# A helical minibinder against a bacterial twin-arginine translocation pathway signal protein

The binder covers a surface of strands, loops and short helical stretches on the target, a bacterial protein annotated as a twin-arginine translocation pathway signal. Arginines and histidines lie there alongside aromatic and aliphatic side chains.

Target sequence: MNQRRSFLKSSVVLASAIGMPALAKAAQTGPVERSVRLYNTHTGESLRSVFWAEGQFIPDALKDINKLLRDHRNNKIAEMDPKLIVLLNDVSEKFGDNQVLHIISGYRSPESNAKLAAASGGVAKHSMHMDGKAIDIRLPGKNLAQLHKAAMAMKAGGVGYYPDSQFVHMDTGRVRYW

Starting binder, 69 residues: EIPDDDLQALDNFLDEFELMLRKGDISKKELRRLKRVFRKYEKKFIKANPNFKKLFRDFEKKIDRYERR

In silico complex, binder last:
């Protein structure tokens, strides 16, 4: 095979870029890298982030994701549950590589929750969105009912179907569906 | 009683509808669909709690202004 030397050179370059400790971590269970591609429908911001590599979460990548998922009404940022980010990655991959998740709603701040509660008769209600554990999404060009089914199959938390508003809700709470 | 997730769904819908109204780029067919969904939410939420009447009335003024443009 005339390309044997070229293949080996490419493998050596990748190993050299990662270094020995990274290779040892990559031998652990799980994928080598995890990433998401996100589009915030309210702010128009896009993000492509590798948030897991070398056997661990990448703190700066998670901070970037938290900022994209912030409460768009007042720009308040919270730490999103990393398990939710893994769930987003897993669900999006069911629809192929390079899928861009459209984020309809992420974090809900106490201030935004108070405004919503006032519209509902003045009783503040706790939401998984306030804990940074819920997200409302769609995948453009993909069937929403299929996204709903894929999310439910993960058995990773609550999943809600909202065809009128064109989104699926996912959270990292008790497994429950609606 | 209105579940929080249903209230979030209304909020998501009204936020997006308001953005579309401000951009001014809604086809007649799309506007009819959005108004149909708006009426569906309106009926559901006012039936559950009449205090929602003001929210829907205020939003409908935004729709009326768009249609008069």
């Amino acid at each position: 095979m005339n390309q044997r030397r070229s293949f080996l050179k490419s493998s050596v370059v990748l190993a050299s870029a990662i270094g020995m400790p990274a290779l040892a971590k990559a031998a652990q269970t799980g994928p080598v890298e995890r990433s998401v591609r996100l589009y915030n429908t309210h702010t128009g911001e896009s993000l492509r982030s590798v948030f897991w590599a070398e056997g661990q979460f990448i703190p700066d990548a998670l901070k970037d994701i938290n900022k994209l998922l912030r409460d768009h009404r007042n720009n308040k940022i919270a730490e999103m549950d990393p398990k939710l980010i893994v769930l987003l990655n897993d669900v999006s991959e069911k629809f192929g590589d390079n899928q861009v998740l459209h984020i309809i709603s992420g974090y809900r701040s106490p201030e935004s929750n108070a405004k919503l509660a006032a519209a509902s008769g003045g009783v503040a209600k706790h939401s998984m969105h306030m804990d940074g554990k819920a997200i409302d999404i769609r995948l453009p060009g993909k069937n929403l009912a299929q996204l709903h089914k894929a999310a439910m199959a993960m058995k990773a938390g609550g999943v809600g179907y909202y065809p009128d508003s064109q989104f699926v809700h996912m959270d990292t709470g008790r497994v429950r569906y609606w | 009683e209105i579940p929080d997730d249903d209230l979030q769904a209304l909020d998501n819908f009204l936020d997006e509808f308001e953005l579309m109204l401000r951009k001014g780029d809604i086809s007649k067919k799309e506007l009819r669909r959005l108004k149909r969904v708006f009426r569906k939410y309106e009926k559901k939420f006012i039936k559950a709690n009449p205090n929602f009447k003001k929210l829907f009335r205020d939003f409908e003024k935004k729709i009326d202004r768009y249609e008069r443009r």

The binder has three helices. Helix 1 supplies most of the interface, meeting the target's basic R73, R108 and R138 and its aromatic Y162, F167 and W178. Helix 2 lies against target D164 and S165, and helix 3 touches target A119 and S120.

All structures and effects here are computed, with outcomes judged by interface scores rather than experiment. Each trial introduces several mutations into the running best, initially the starting binder, and is compared with it.

## Helix 1 and the target's arginines

Trial 1 combines D5->E, Q8->D and D11->A, and scores far below the starting binder. E5 adds a salt bridge to target R176, while D8 trades hydrogen bonds with target S105 and R108 for an R108 salt bridge and a hydrogen bond to S127. Alanine at 11 gives up the salt bridge to target R73 and most of the packing on L116, a loss that may outweigh those gains.

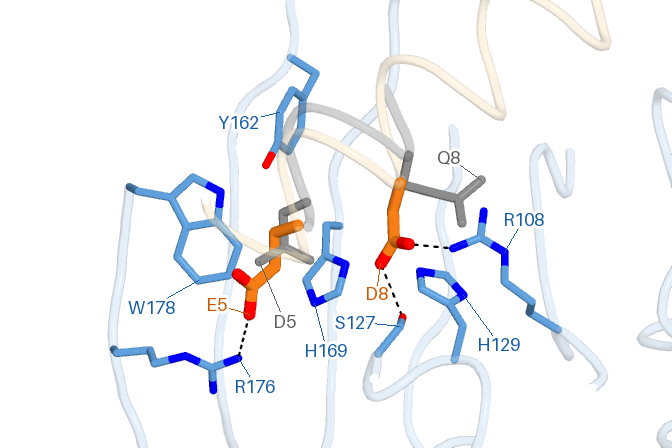
Q8->D and D5->E near target R108, S127, Y162 and R176, with old side chains gray, new ones orange and target residues blue. Here and below, any dashes link polar atoms that lie close in one sampled model; the text counts only contacts that most of the models share.

Trial 2, with L19->F, Y41->H and N51->L, ranks far lower. The binder shifts on the target, F19 fails to keep leucine's packing against target H42, and H41 only grazes S165, to which the tyrosine was hydrogen-bonded. Position 51 is marginal with either residue, so the other two mutations are the likelier causes.

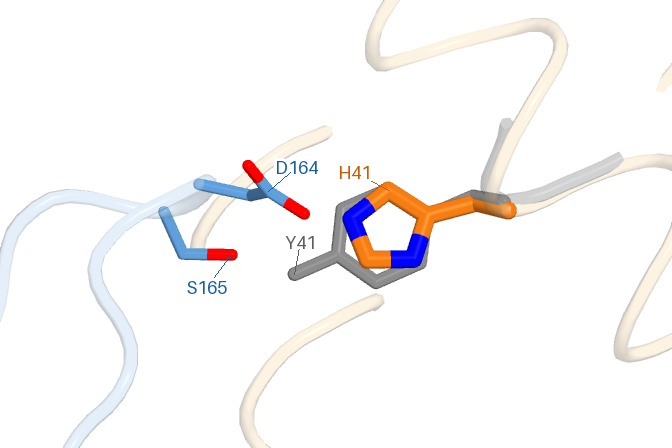
Y41->H beside target D164 and S165.

Trial 3 makes D6->E, E16->Y and R22->S, giving a much poorer predicted binder. E6 loses the hydrogen bond to target Y162, and neutral Y16 cannot replace the salt bridge to R138. Position 22 stays off the interface. Binder A9 and N12 also lose packing on target F167 and I104, respectively, suggesting that helix 1 sits less snugly.

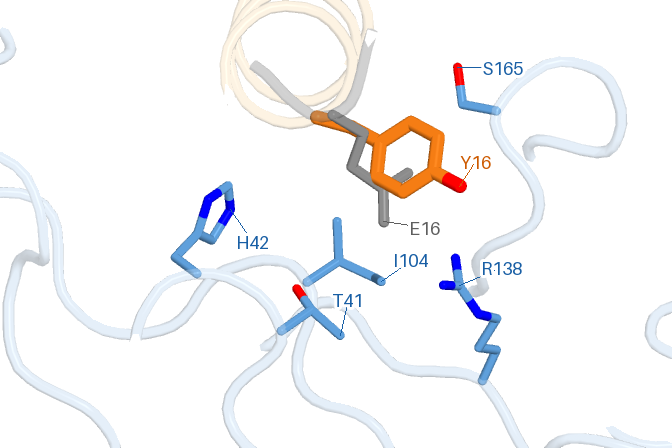
E16->Y with target H42, I104 and R138.

In trial 4, D4->H, E16->K and L19->F are together far inferior by the score. No reliable complex is predicted, so only the original contacts can guide an explanation. D4 and E16 paired with target R108 and R138; both negative charges are gone, and lysine would bring a repelling charge toward R138.

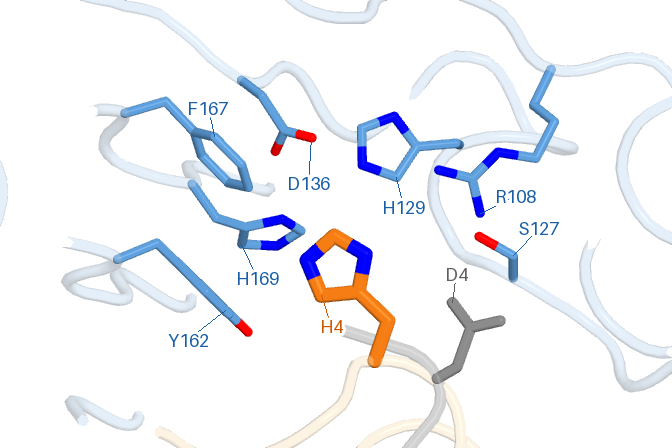
D4->H near target R108, S127 and H129.

Trial 5 introduces Q8->Y, D15->N and F52->N and falls far below the running best in score. Its placement on the target is uncertain. Tyrosine may crowd the polar site where Q8 bonded to target S105 and R108, N15 lacks the charge to pair with R73, and N52 removes a ring that rested on A119 and S120.

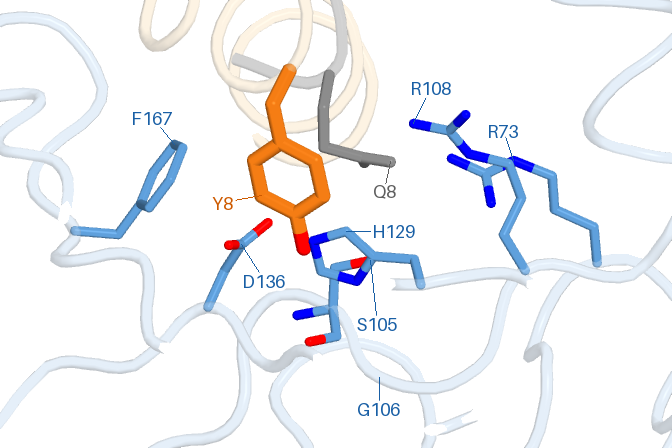
Q8->Y laid onto the earlier design's pose, near target S105, R108 and H129.

The mutations of trial 6, D6->T, D11->N and K40->S, also rank much lower, with no dependable binding mode. The original residues made a hydrogen bond to target Y162 and salt bridges to R73 and D164, respectively. Asparagine preserves the shape of D11 without its charge, so lost electrostatic pairing on both helices is a reasonable, though unproven, explanation.

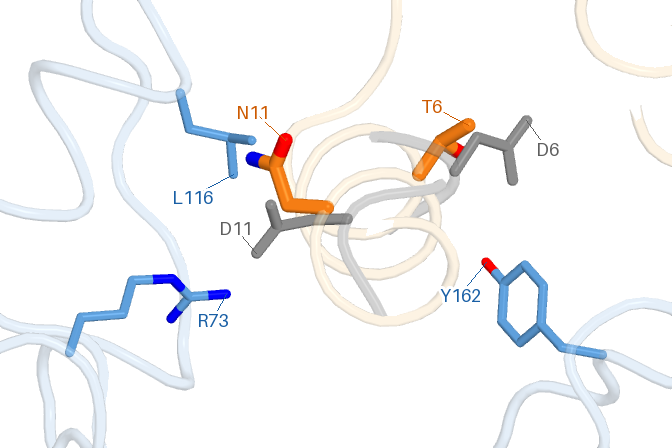
D6->T and D11->N laid onto the earlier design's pose, with target R73, L116 and Y162.

## The polar site at R108 and the aromatic patch

Trial 7 tests Q8->E, F13->L and F52->L, and the variant is a far poorer predicted binder. E8 keeps the hydrogen bond to target S105 and forms a salt bridge with R108, but its carboxylate also approaches the like-charged D136, which may offset the benefit. L13 loses a faint contact with target S165, and L52 retains S120 but no longer packs on A119.

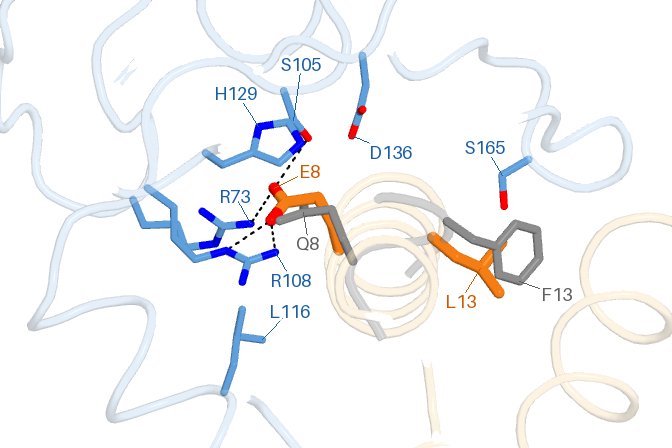
Q8->E and F13->L with target S105, R108, D136 and S165.

Trial 8 pairs F13->L and F52->L with D5->N and Q8->L, and scores far below the running best. L8 rests against target R108 but cannot make glutamine's hydrogen bonds, and N5 withdraws from Y162 and W178, although L13 now packs on S165. The shared phenylalanine replacements could contribute to both this result and the previous one.

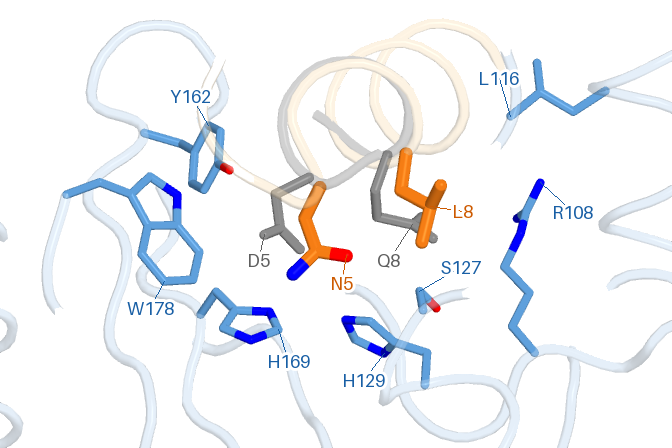
Q8->L and D5->N near target R108, H129, Y162 and W178.

Trial 9, comprising P3->T, N12->T, E18->A and K44->R, is superior by the score and becomes the running best. Only position 12 has steady target contacts. Threonine keeps asparagine's hydrogen bond to target D136 and its packing on I104 and F167, and also packs on S105 and D136. A hydroxyl beside a methyl group seems well suited to this partly polar, partly hydrophobic spot.

Elsewhere, binder D5 gains a salt bridge to target R176, D4 packs on H126 and L7 on V123, while D6 and N49 lose their hydrogen bonds. The other three mutations could act indirectly, so T12 cannot take sole credit.

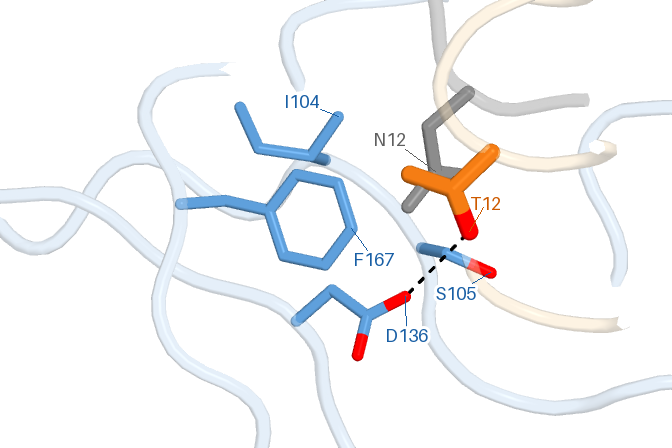
N12->T among target I104, S105, D136 and F167.

Trial 10 adds D5->E, A9->G and N51->G to this new running best and ranks lower. E5 stays on target W178 but exchanges the R176 salt bridge for a backbone hydrogen bond with Y162. G9 lacks the methyl group that packed on target Y162 and F167, and G51 loses the packing on G121. Glycine may also destabilize both helices.

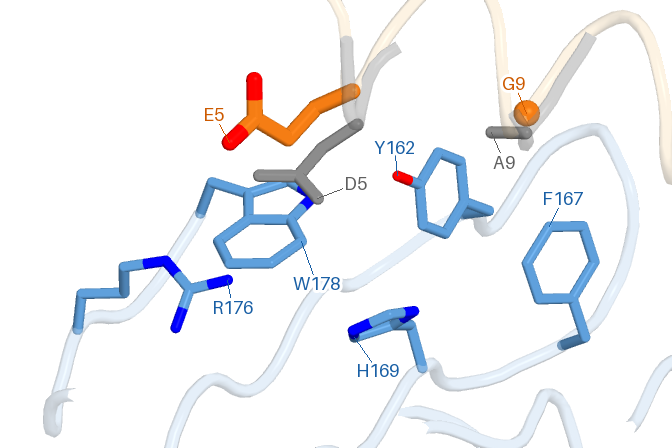
D5->E and A9->G with target Y162, F167, R176 and W178.

With D4->E, D6->K, E16->D and Y41->F, trial 11 is far inferior by the score. The prediction settles on no convincing pose. F41 lacks the hydroxyl that bonded to target S165, and K6 brings positive charge toward an arginine-rich surface. E4 and D16 keep their charges but change their reach near target H126 and R138; these effects cannot be separated.

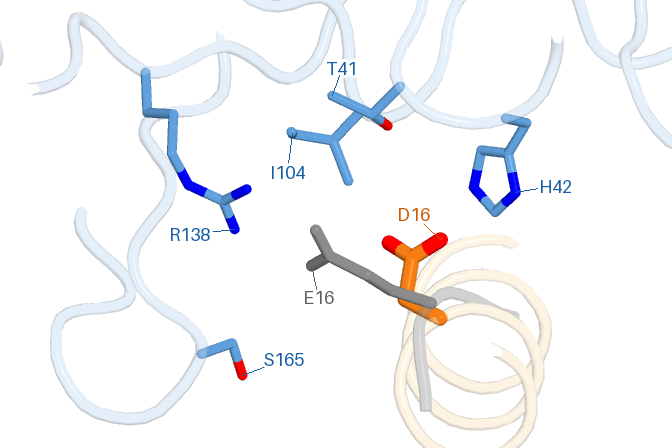
E16->D laid onto the earlier design's pose, near target H42, I104 and R138.

Trial 12 changes three residues to glutamate, D6->E, Q8->E and R22->E, and yields a poorer predicted binder. E8 pairs with target R108 and hydrogen-bonds to S127, but gives up glutamine's contacts with S105 and H129. Positions 6 and 22 make no lasting target contact, and binder D5 loses its salt bridge to R176. Extra negative charge alone appears insufficient.

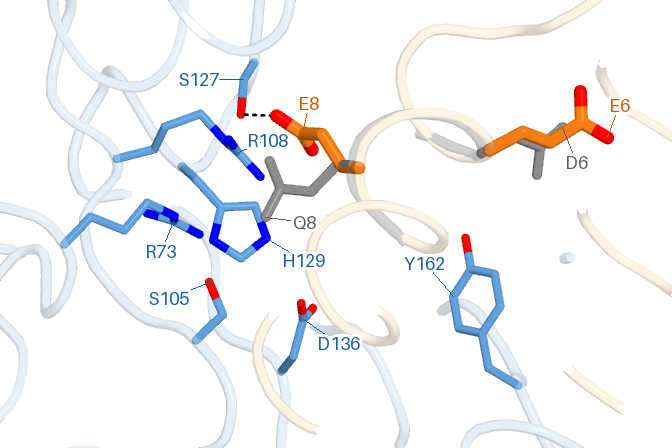
Q8->E and D6->E with target S105, R108, S127 and Y162.

## Along helix 1, from Y162 to H42

Trial 13 carries Q8->D, A9->G, E16->M and K23->R and ranks far lower, without a trustworthy model of the complex. Glycine strips away the side chain that met target Y162 and F167, and methionine cannot form a salt bridge with R138. K23 had no steady contact to lose, and the result says little about D8 individually.

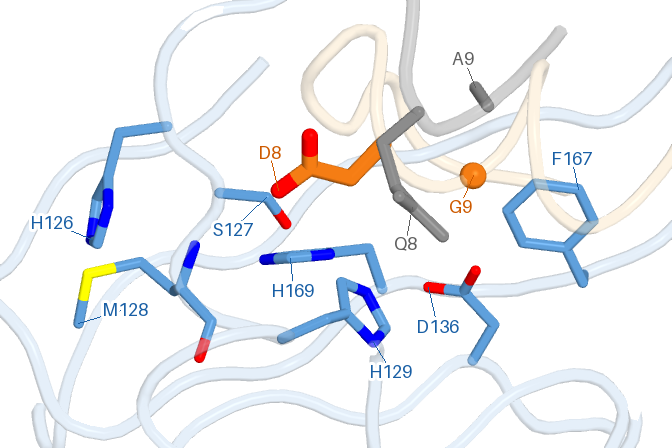
Q8->D and A9->G laid onto the earlier design's pose, near target S127, H129 and F167.

Trial 14 makes D6->R, L7->I, E16->I and Y41->H, and scores far below the running best. Again the binder cannot be placed with confidence. I16 removes the charge facing target R138, and R6 reverses another. Isoleucine's branching may disturb L7's fit against target L116, V123 and A124, while the shorter H41 may not reach S165.

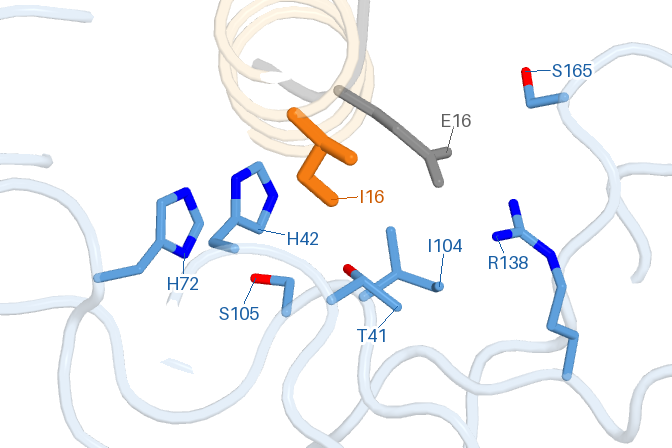
E16->I laid onto the earlier design's pose, with target H42, I104 and R138.

In trial 15, D15->W, L19->A, K23->P and L55->D give a far poorer predicted binder with no well-defined pose. D15 had hydrogen-bonded to target H72 and paired with R73, a role for which tryptophan is ill suited. A19 shortens the side chain against target H42, D55 puts charge where leucine packed on A119, and proline may distort the end of helix 1.

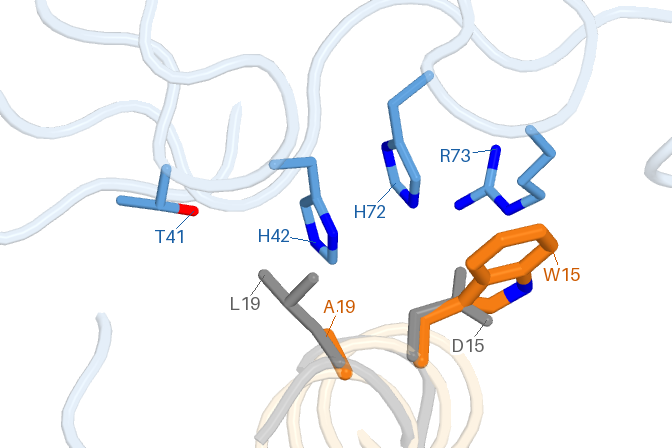
D15->W and L19->A laid onto the earlier design's pose, near target H42, H72 and R73.

Trial 16 combines Q8->D, A9->W and N51->S, scores above the running best and replaces it. W9 spreads over target Y162 and F167, where alanine offered only a methyl group, and also packs on and hydrogen-bonds to S165. D8 gives up the S105 hydrogen bond but forms a salt bridge with R108, bonds to S127 and stays against H129. S51 only brushes the target, binder Y41 switches from S165 to D164, and L7 loses its packing on L116.

Fuller coverage of the aromatic patch is a plausible source of the gain, though no variant isolates it. D8 also appeared in trials 1 and 13, so their poor outcomes may reflect its companion mutations.

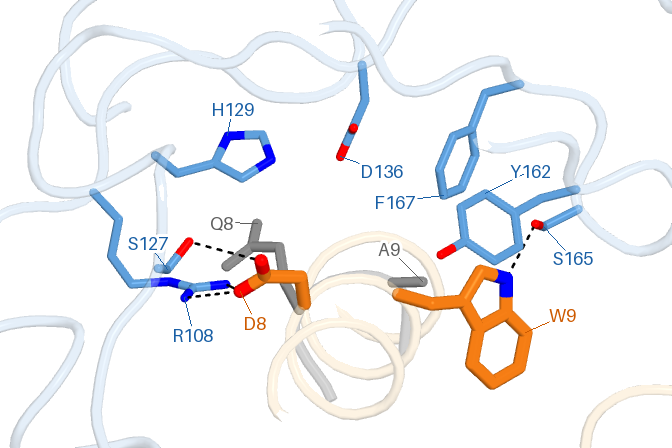
Q8->D and A9->W with target R108, S127, Y162, S165 and F167.

Trial 17, with D5->L, E16->D, L19->Q and L55->I, ranks about level with the running best, which is retained. The contacts largely persist: L5 packs on target W178, D16 keeps I104 and the R138 salt bridge, and I55 stays on A119. Q19 meets target T41 as well as H42. Aspartate is therefore tolerated at 16 here, making it a less likely cause of the drop in trial 11.

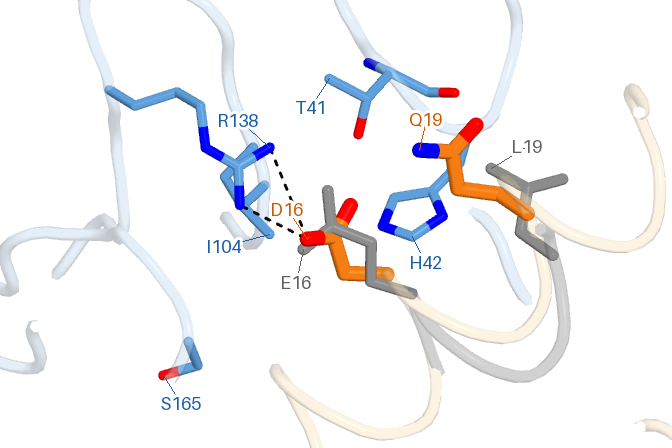
E16->D and L19->Q near target T41, H42, I104 and R138.

Trial 18 introduces D11->W, D15->H and V37->R and is far inferior by the score. No credible pose emerges. D11 had paired with target R73 and R108, and D15 with R73, so losing both carboxylates probably matters. R37 might in principle complement target D164, but it is much bulkier than the valine that packed there.

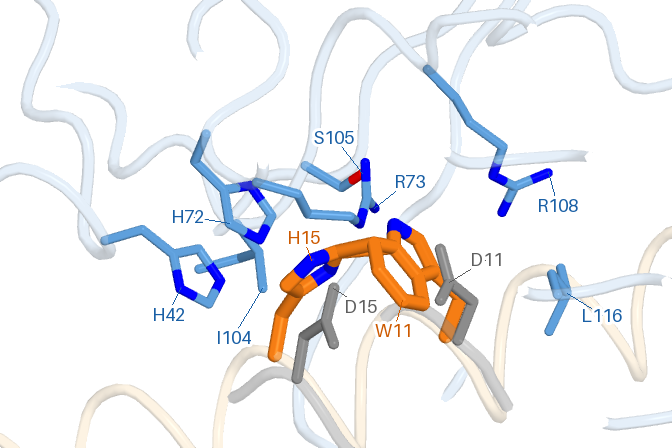
D11->W and D15->H laid onto the earlier design's pose, with target H72, R73, R108 and L116.

## The whole interface

The best design is that of trial 16, carrying P3->T, Q8->D, A9->W, N12->T, E18->A, K44->R and N51->S. It ranks far higher than the starting binder, and its interface is predicted with confidence.

Final binder: EITDDDLDWLDTFLDEFALMLRKGDISKKELRRLKRVFRKYEKRFIKANPSFKKLFRDFEKKIDRYERR

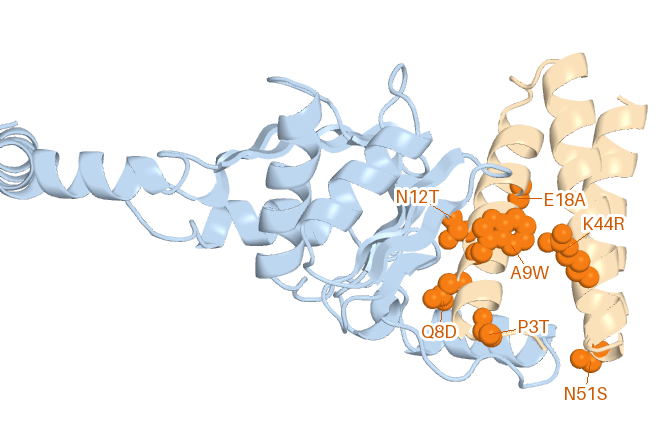
The final complex, with the target pale blue, the binder pale orange and side chains that differ from the start as orange spheres.

The predictions favor an acidic face on helix 1: binder D8 against target R108, D11 against R73 and R108, D15 against H72 and R73, and glutamate or aspartate at 16 against R138. They also favor a large aromatic at 9 over target Y162 and F167, and threonine at 12 between I104, F167 and D136. Around this core, binder L7 and F52 provide hydrophobic packing near target V123, while V37, K40 and Y41 meet D164. Positions 5, 19 and 55 allow some variation, with leucine, glutamine and isoleucine tolerated together.

The predictions argue against removing the negative charge at 11, 15 or 16, and against glycine at 9, positive charge at 6, glutamate or hydrophobic residues at 8, phenylalanine at 19, and replacing Y41 or F52. Because every mutation was tested alongside others, these preferences are inferences from combinations rather than separate effects.